Researcher: The target is a bacterial DUF3127 domain-containing protein: MEINGKIVELLPVKSGQSANGEWRKQEYILETDGQYPKKICFMAWGDKIDQFNIKQGETVEVSVDLESREYNGRWYTDVKAWKVSRDGATSESSHSYDGQDYTDQQRPNIDSLDNDVIPF

The starting nanobody, numbered sequentially, is: QVQLVESGGGLVQAGGTLKLSCAASGSISAFDLMAWYRQAPGKQRELVASIVRYLPDSYADSVKGRFTISKDNAENTLYLRMNSLKPEDTAVYYCKAFVDLGRESYDYWGQGTQVTVSS

Backbone model:
Amino acid sequence: MEINGKIVELLPVKSGQSANGEWRKQEYILETDGQYPKKICFMAWGDKIDQFNIKQGETVEVSVDLESREYNGRWYTDVKAWKVSRDGATSESSHSYDGQDYTDQQRPNIDSLDNDVIPF
Amino acid sequence: QVQLVESGGGLVQAGGTLKLSCAASGSISAFDLMAWYRQAPGKQRELVASIVRYLPDSYADSVKGRFTISKDNAENTLYLRMNSLKPEDTAVYYCKAFVDLGRESYDYWGQGTQVTVSS
Repeated sequence: MEINGKIVELLPVKSGQSANGEWRKQEYILETDGQYPKKICFMAWGDKIDQFNIKQGETVEVSVDLESREYNGRWYTDVKAWKVSRDGATSESSHSYDGQDYTDQQRPNIDSLDNDVIPF
Repeated sequence: QVQLVESGGGLVQAGGTLKLSCAASGSISAFDLMAWYRQAPGKQRELVASIVRYLPDSYADSVKGRFTISKDNAENTLYLRMNSLKPEDTAVYYCKAFVDLGRESYDYWGQGTQVTVSS
């Protein structure tokens, strides 16, 4: 699932200790384009923060995974980035939190190229 | 708001195995971090093993290869399986959980369970 827009804010990096180092999490605010702009908060964890290297003011397409968790009777949705694209460049991580996700959104490329017996 | 209760400690001979449990009074699937700490008499408390959401599990060098952290979301329980125990593993073991909900974050600690490894 992709979200597109301009990075209008980088929230402070949150961090703490893990048994062999430090964990890190950063949230970002993306503002969509169009007549009625909307703000979307998304996050990156660990080394993906550095790999994506998101800067305020950039126009990006962000591929995100959505996962919700319940805490004290309320549902909270994580919007986690796994790929960032800019001006035809792409920053992608193959690692995902579930360990097995691929970017397997192969498009349903309906118009495959062509040859003769192609159903479409 | 969440209570954590450790169990499974006790006296064991060197080379032995113990399995610690940390039962939570609420859902553990929401936590960003769950961890085991330990504190030996006269020592500082140290982080032994941790599970961090979206990151690989991690271990202190002193226990790597001997200890295994795991959790069971259905039972709302964190575990520490301790193999090849040594006298230097003698400590009070504490369970910790942490959640970051954006505007709010919470830390929870258990009361501890004693592990004593005799030679």

Modeller: Every structure and binding effect here is predicted, not measured.

Researcher: What does D32E+L101A, in CDR1 and CDR3, do?

Modeller: Predicted binding is weaker than at the start. E32 keeps the salt bridge to target R69 and adds one to K25, but A101 loses target Y76, touching only Y71. The lost packing may outweigh the new bridge, though neither replacement is isolated.

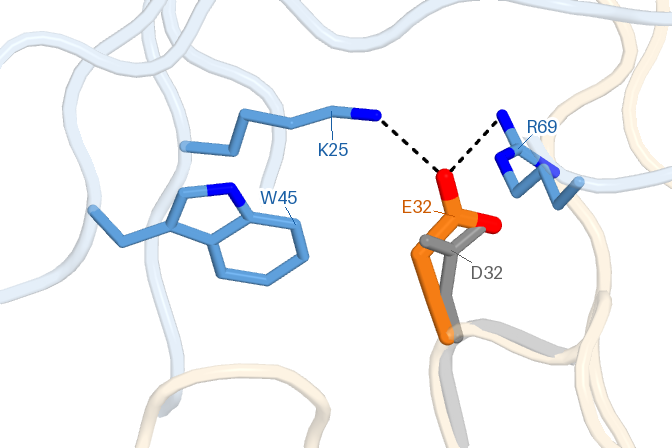
D32E near target K25, W45 and R69, with the old side chain gray, the new orange and target residues blue. Only one of the repeated predictions is pictured each time, with dashes for its possible hydrogen bonds; only those that persist from model to model count as bonds in the text.

Researcher: And F98Y+L101I, both in CDR3?

Modeller: This design is predicted to bind more tightly and becomes the running best. Y98 still rests against target W23, while I101 adds target R69 to its contacts with Y71 and Y76. The pose shifts, bringing binder R53 against R69 too. Isoleucine's branching may fit better, but either replacement could contribute.

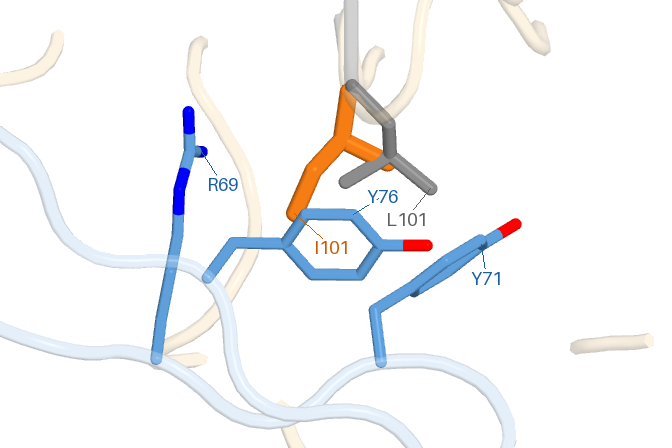
L101I near target R69, Y71 and Y76, with the old binder overlaid on the new pose.

Researcher: What about Y54F in CDR2?

Modeller: Predicted binding is essentially unchanged, so Y54 stays. Removing the hydroxyl costs hydrogen bonds to target E67 and D78, but the ring keeps W45 and K80 and reaches M43. Binder R53 also pairs with target D78, perhaps compensating.

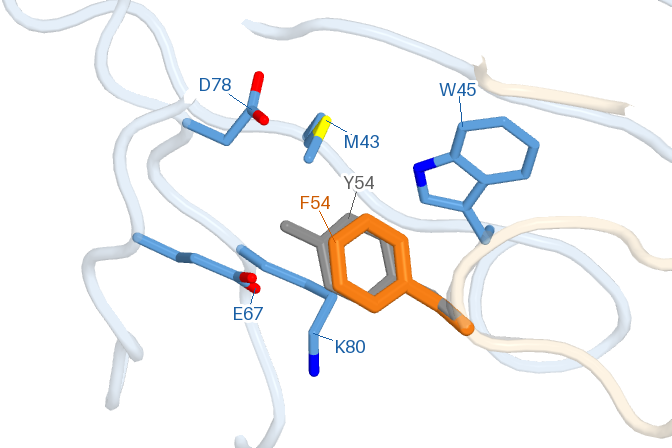
Y54F among target M43, W45, E67, D78 and K80.

Researcher: How does D32N fare?

Modeller: It is a predicted loss, and D32 stays. The neutral amide trades the salt bridge with target R69 for a hydrogen bond and loses contact with W45. With size nearly conserved, the charge probably matters.

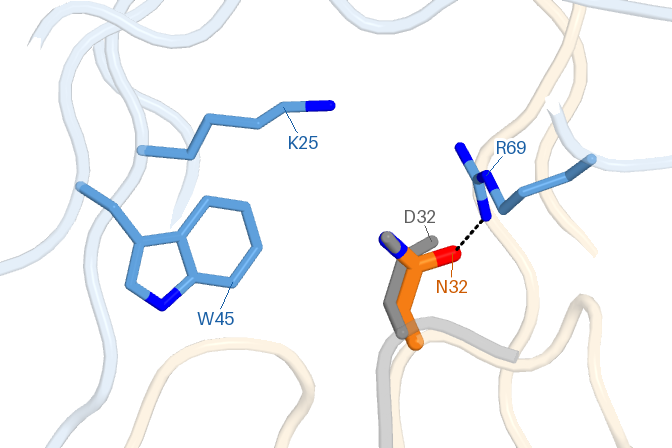
D32N near target K25, W45 and R69.

Researcher: Y59E+V99I, in CDR2 and CDR3?

Modeller: Predicted binding holds about level, and neither is kept. Position 59 still only grazes target A19 and N20, and the larger I99 finds no partner beyond target Y71.

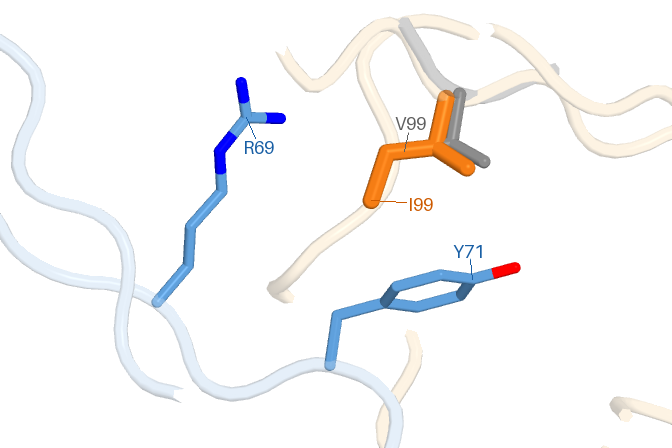
V99I beside target R69 and Y71.

Researcher: What happens with L33A+I101L, in CDR1 and CDR3?

Modeller: The pair is predicted to diminish binding and is dropped. A33 gives up faint contacts with target Q17 and W23, and binder residues 101 and 53 stop pressing against target R69. That fits a preference for I101 without isolating it.

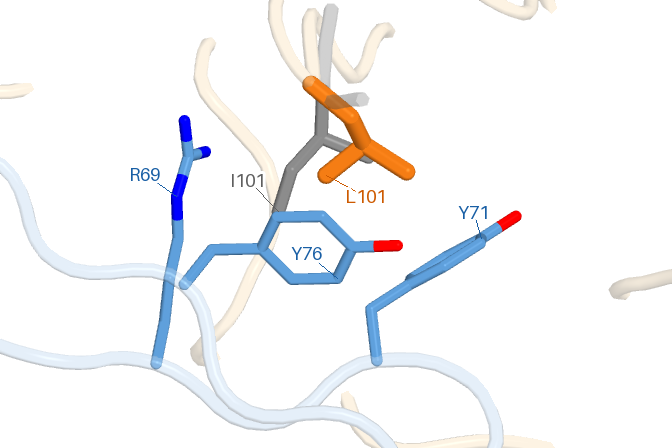
I101L near target R69, Y71 and Y76.

Researcher: And R53S+Y59R in CDR2?

Modeller: Predicted binding is weaker, so the running best stands. S53 loses arginine's salt bridge to target E67 and its packing against R69, while R59 finds no stable partner. Binder Y54 also loses its bond to target E67, suggesting the disturbance spreads along the loop.

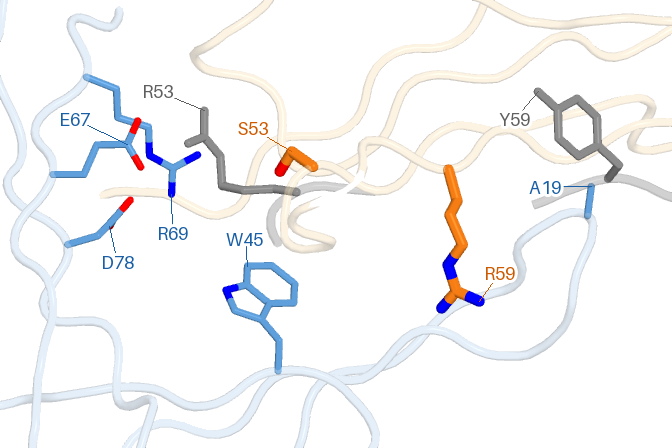
R53S+Y59R with target A19, W45, E67, R69 and D78.

Researcher: What about Y54F+S58G+R103S, across CDR2 and CDR3?

Modeller: A predicted gain makes this the running best. F54 again reaches target M43, and binder R53 pairs with target D78. G58 surrenders hydrogen bonds to target A19 and N20, but in the shifted pose binder P56's backbone bonds to N20 and binder S50 meets target S18. Position 103 has no lasting contact either way. Since Y54F alone is neutral, the gain probably needs at least one of the other replacements.

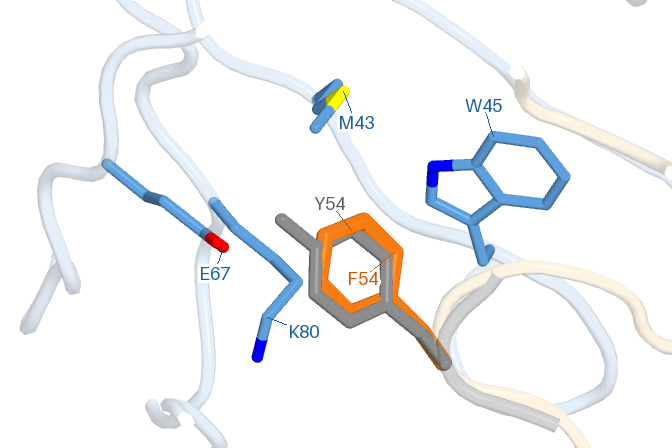
Y54F near target M43, W45, E67 and K80, with the old binder overlaid on the new pose.

Researcher: P56T+G58N, within CDR2?

Modeller: It is predicted to bind more weakly and is set aside. N58 touches target A19, but binder positions 56 and 57 lose their backbone bonds to target N20. Proline and glycine may favor the loop shape those bonds require.

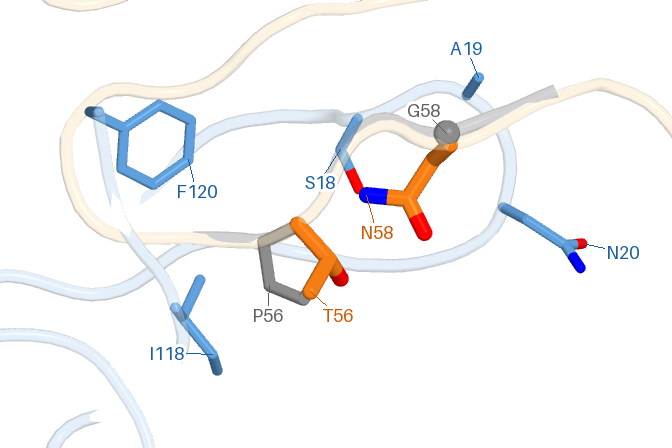
P56T+G58N near target S18, A19 and N20.

Researcher: How about S29D+G58F, in CDR1 and CDR2?

Modeller: Predicted binding is much weaker, and both are discarded. Position 29 still just brushes target R69. F58 finds no steady partner, framework L47 loses target S18 and A19, and binder S50 loses S18. Bulk at 58 may unseat the binder from this target loop.

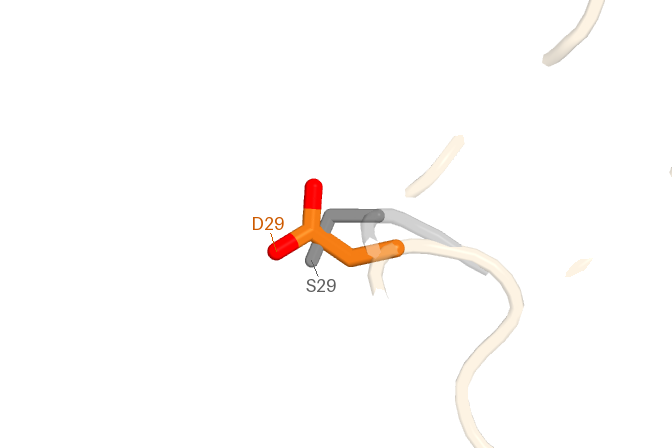
S29D, with no target residue close enough to draw.

Researcher: What does V52L in CDR2 do?

Modeller: It is predicted to boost binding and joins the running best. The longer leucine keeps target W23 as the pose shifts, but loses W45 and a backbone bond to target R107, while binder D100 nears the like-charged target E27. These contacts do not explain the gain.

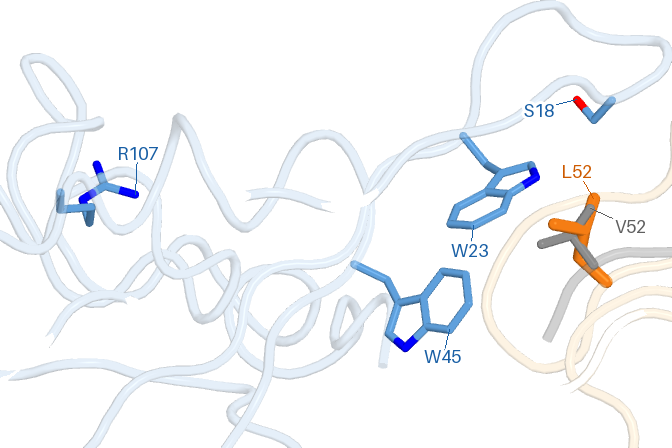
V52L with target S18, W23, W45 and R107.

Researcher: And V99A+G102F in CDR3?

Modeller: The predicted loss is large, so neither carries forward. The complex cannot be modelled reliably, leaving the new contacts unknown. Alanine might weaken V99's packing against target Y71, and phenylalanine might crowd a spot where glycine skims target Y76.

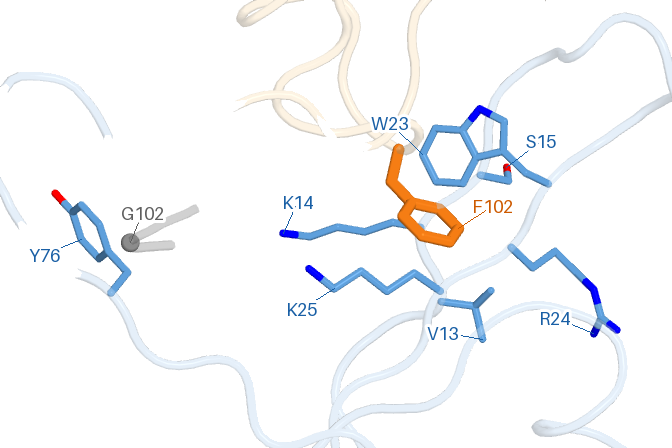
G102F overlaid on the earlier pose, near target K14, W23, K25 and Y76.

Researcher: F31D+Y98S, in CDR1 and CDR3?

Modeller: This design is predicted to bind far more weakly and is dropped. S98 loses the ring contact with target W23. Where F31 grazes target R69 and Y71, D31 pairs with K80 but sits near acidic E67 and D78. The binder moves, and its A30 lets go of target R69. Lost packing and repulsion may both contribute.

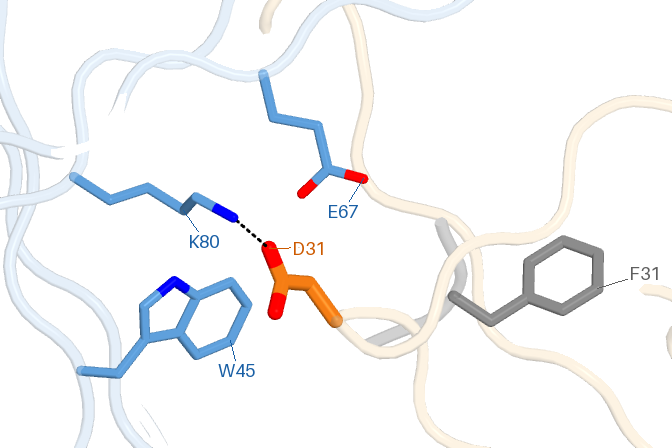
F31D near target W45, E67 and K80, with the old binder overlaid on the new pose.

Researcher: What about L52K+L55A+Y108F, across CDR2 and CDR3?

Modeller: Predicted binding weakens, and none is kept. K52 leaves target W23 for hydrogen bonds with S18 and N20. A55 loses target W23 and hardly reaches W45, and F108 lacks the hydroxyl that bonds to target Y71. The new polar contacts apparently cannot repay these losses.

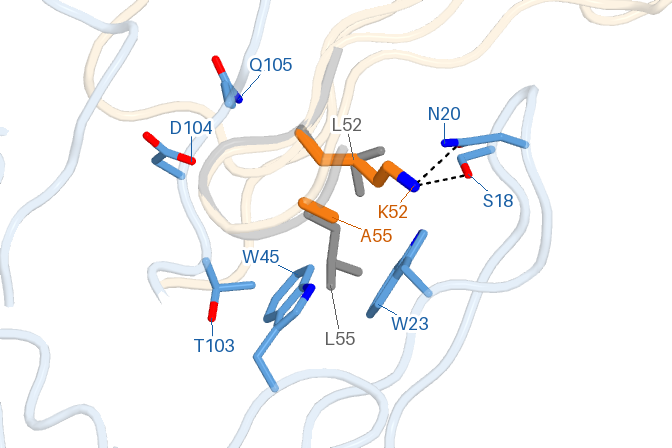
L52K+L55A near target S18, N20, W23 and W45, with the old binder overlaid on the new pose.

Researcher: How does the charge reversal R53E fare?

Modeller: It is predicted to diminish binding, so R53 stays. Arginine bridges target E67 and D78, whereas glutamate pairs with K80 but faces E67's like charge. Binder F54 also loses target M43, and binder L55 loses target W45. This spot seems to prefer a positive charge, despite target R69 nearby.

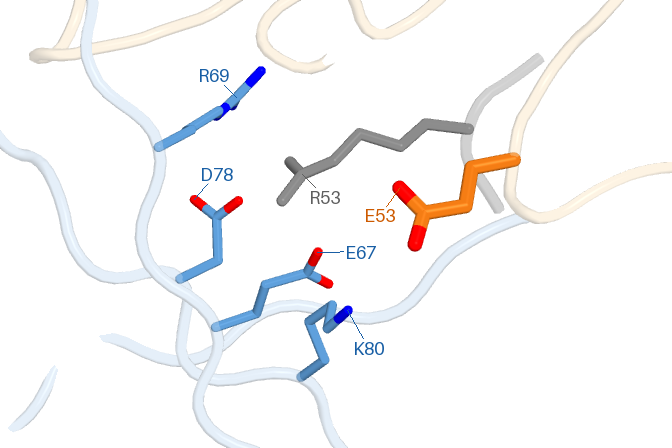
R53E among target E67, R69, D78 and K80.

Researcher: And L52F+F54P in CDR2?

Modeller: That is a predicted loss, leaving the running best in place. F52 touches both target W23 and W45, but P54 loses target M43 and K80, and binder L55 leaves both tryptophans. Proline removes an aromatic surface and may also distort the loop.

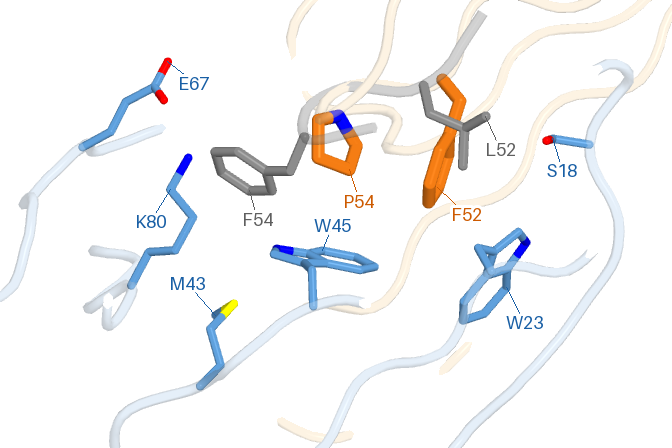
L52F+F54P with target W23, M43, W45 and K80.

Researcher: G58L+D100N+Y106R, in CDR2 and CDR3?

Modeller: Predicted binding is far weaker, and all three are discarded. No dependable pose emerges, so the reasons are tentative. N100 removes the charge that pairs with target K14 and K25, R106 replaces a ring lying against target Y71, and L58 adds bulk in place of glycine.

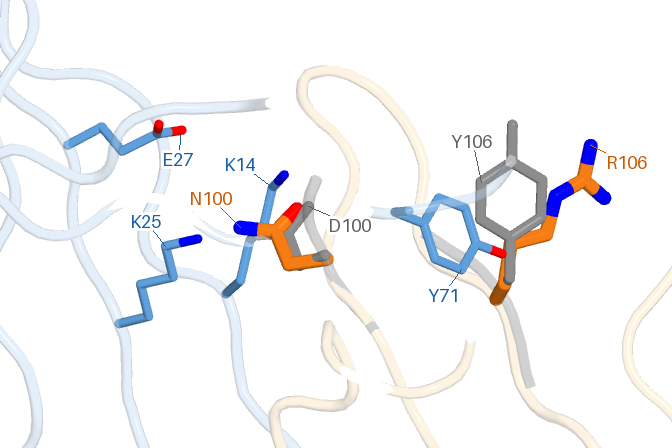
D100N+Y106R overlaid on the earlier pose, near target K14, K25, E27 and Y71.

Researcher: What does A30G+Y98F, in CDR1 and CDR3, do?

Modeller: Predicted binding is about the same, and the running best stands. G30 loses packing against target R69 and Y71 but keeps its backbone bond to R69. F98 still meets target W23, suggesting the ring matters more than the hydroxyl.

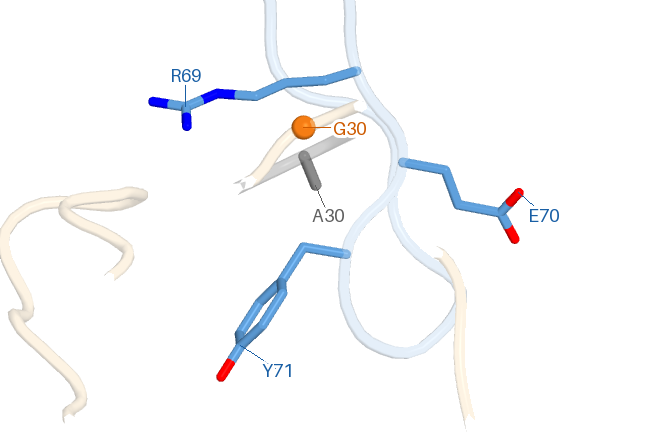
A30G beside target R69, E70 and Y71.

Researcher: Which design is best overall?

Modeller: V52L+Y54F+S58G+F98Y+L101I+R103S, predicted to bind far more tightly than the start: QVQLVESGGGLVQAGGTLKLSCAASGSISAFDLMAWYRQAPGKQRELVASILRFLPDGYADSVKGRFTISKDNAENTLYLRMNSLKPEDTAVYYCKAYVDIGSESYDYWGQGTQVTVSS

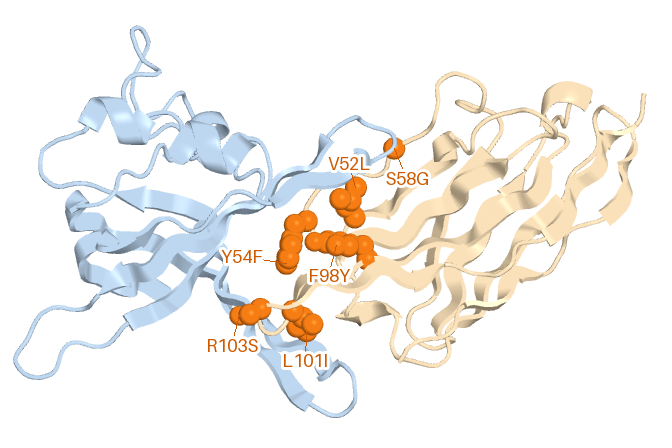
The final complex, target pale blue and binder pale orange, with side chains that differ from the start as orange spheres.

Researcher: What does this target want from a binder?

Modeller: The predictions favor hydrophobic cover for the target's aromatic residues. Binder L52, L55 and a ring at 98 cover target W23, while binder F54 and L55 cover W45. Binder V99, I101 and Y106 gather around target Y71, with I101 also reaching target R69 and Y76.

They also favor matched charges: binder D32 against target R69, binder R53 against target E67 and D78, and probably binder D100 against target K14 and K25. Binder P56 and G58 appear to suit the target's A19–N20 loop.

Avoid neutralizing binder D32 or reversing R53's charge. On the less certain evidence of combined replacements, also avoid bulk at 58 or 102, proline at 54, and small side chains at 55, 98 or 101.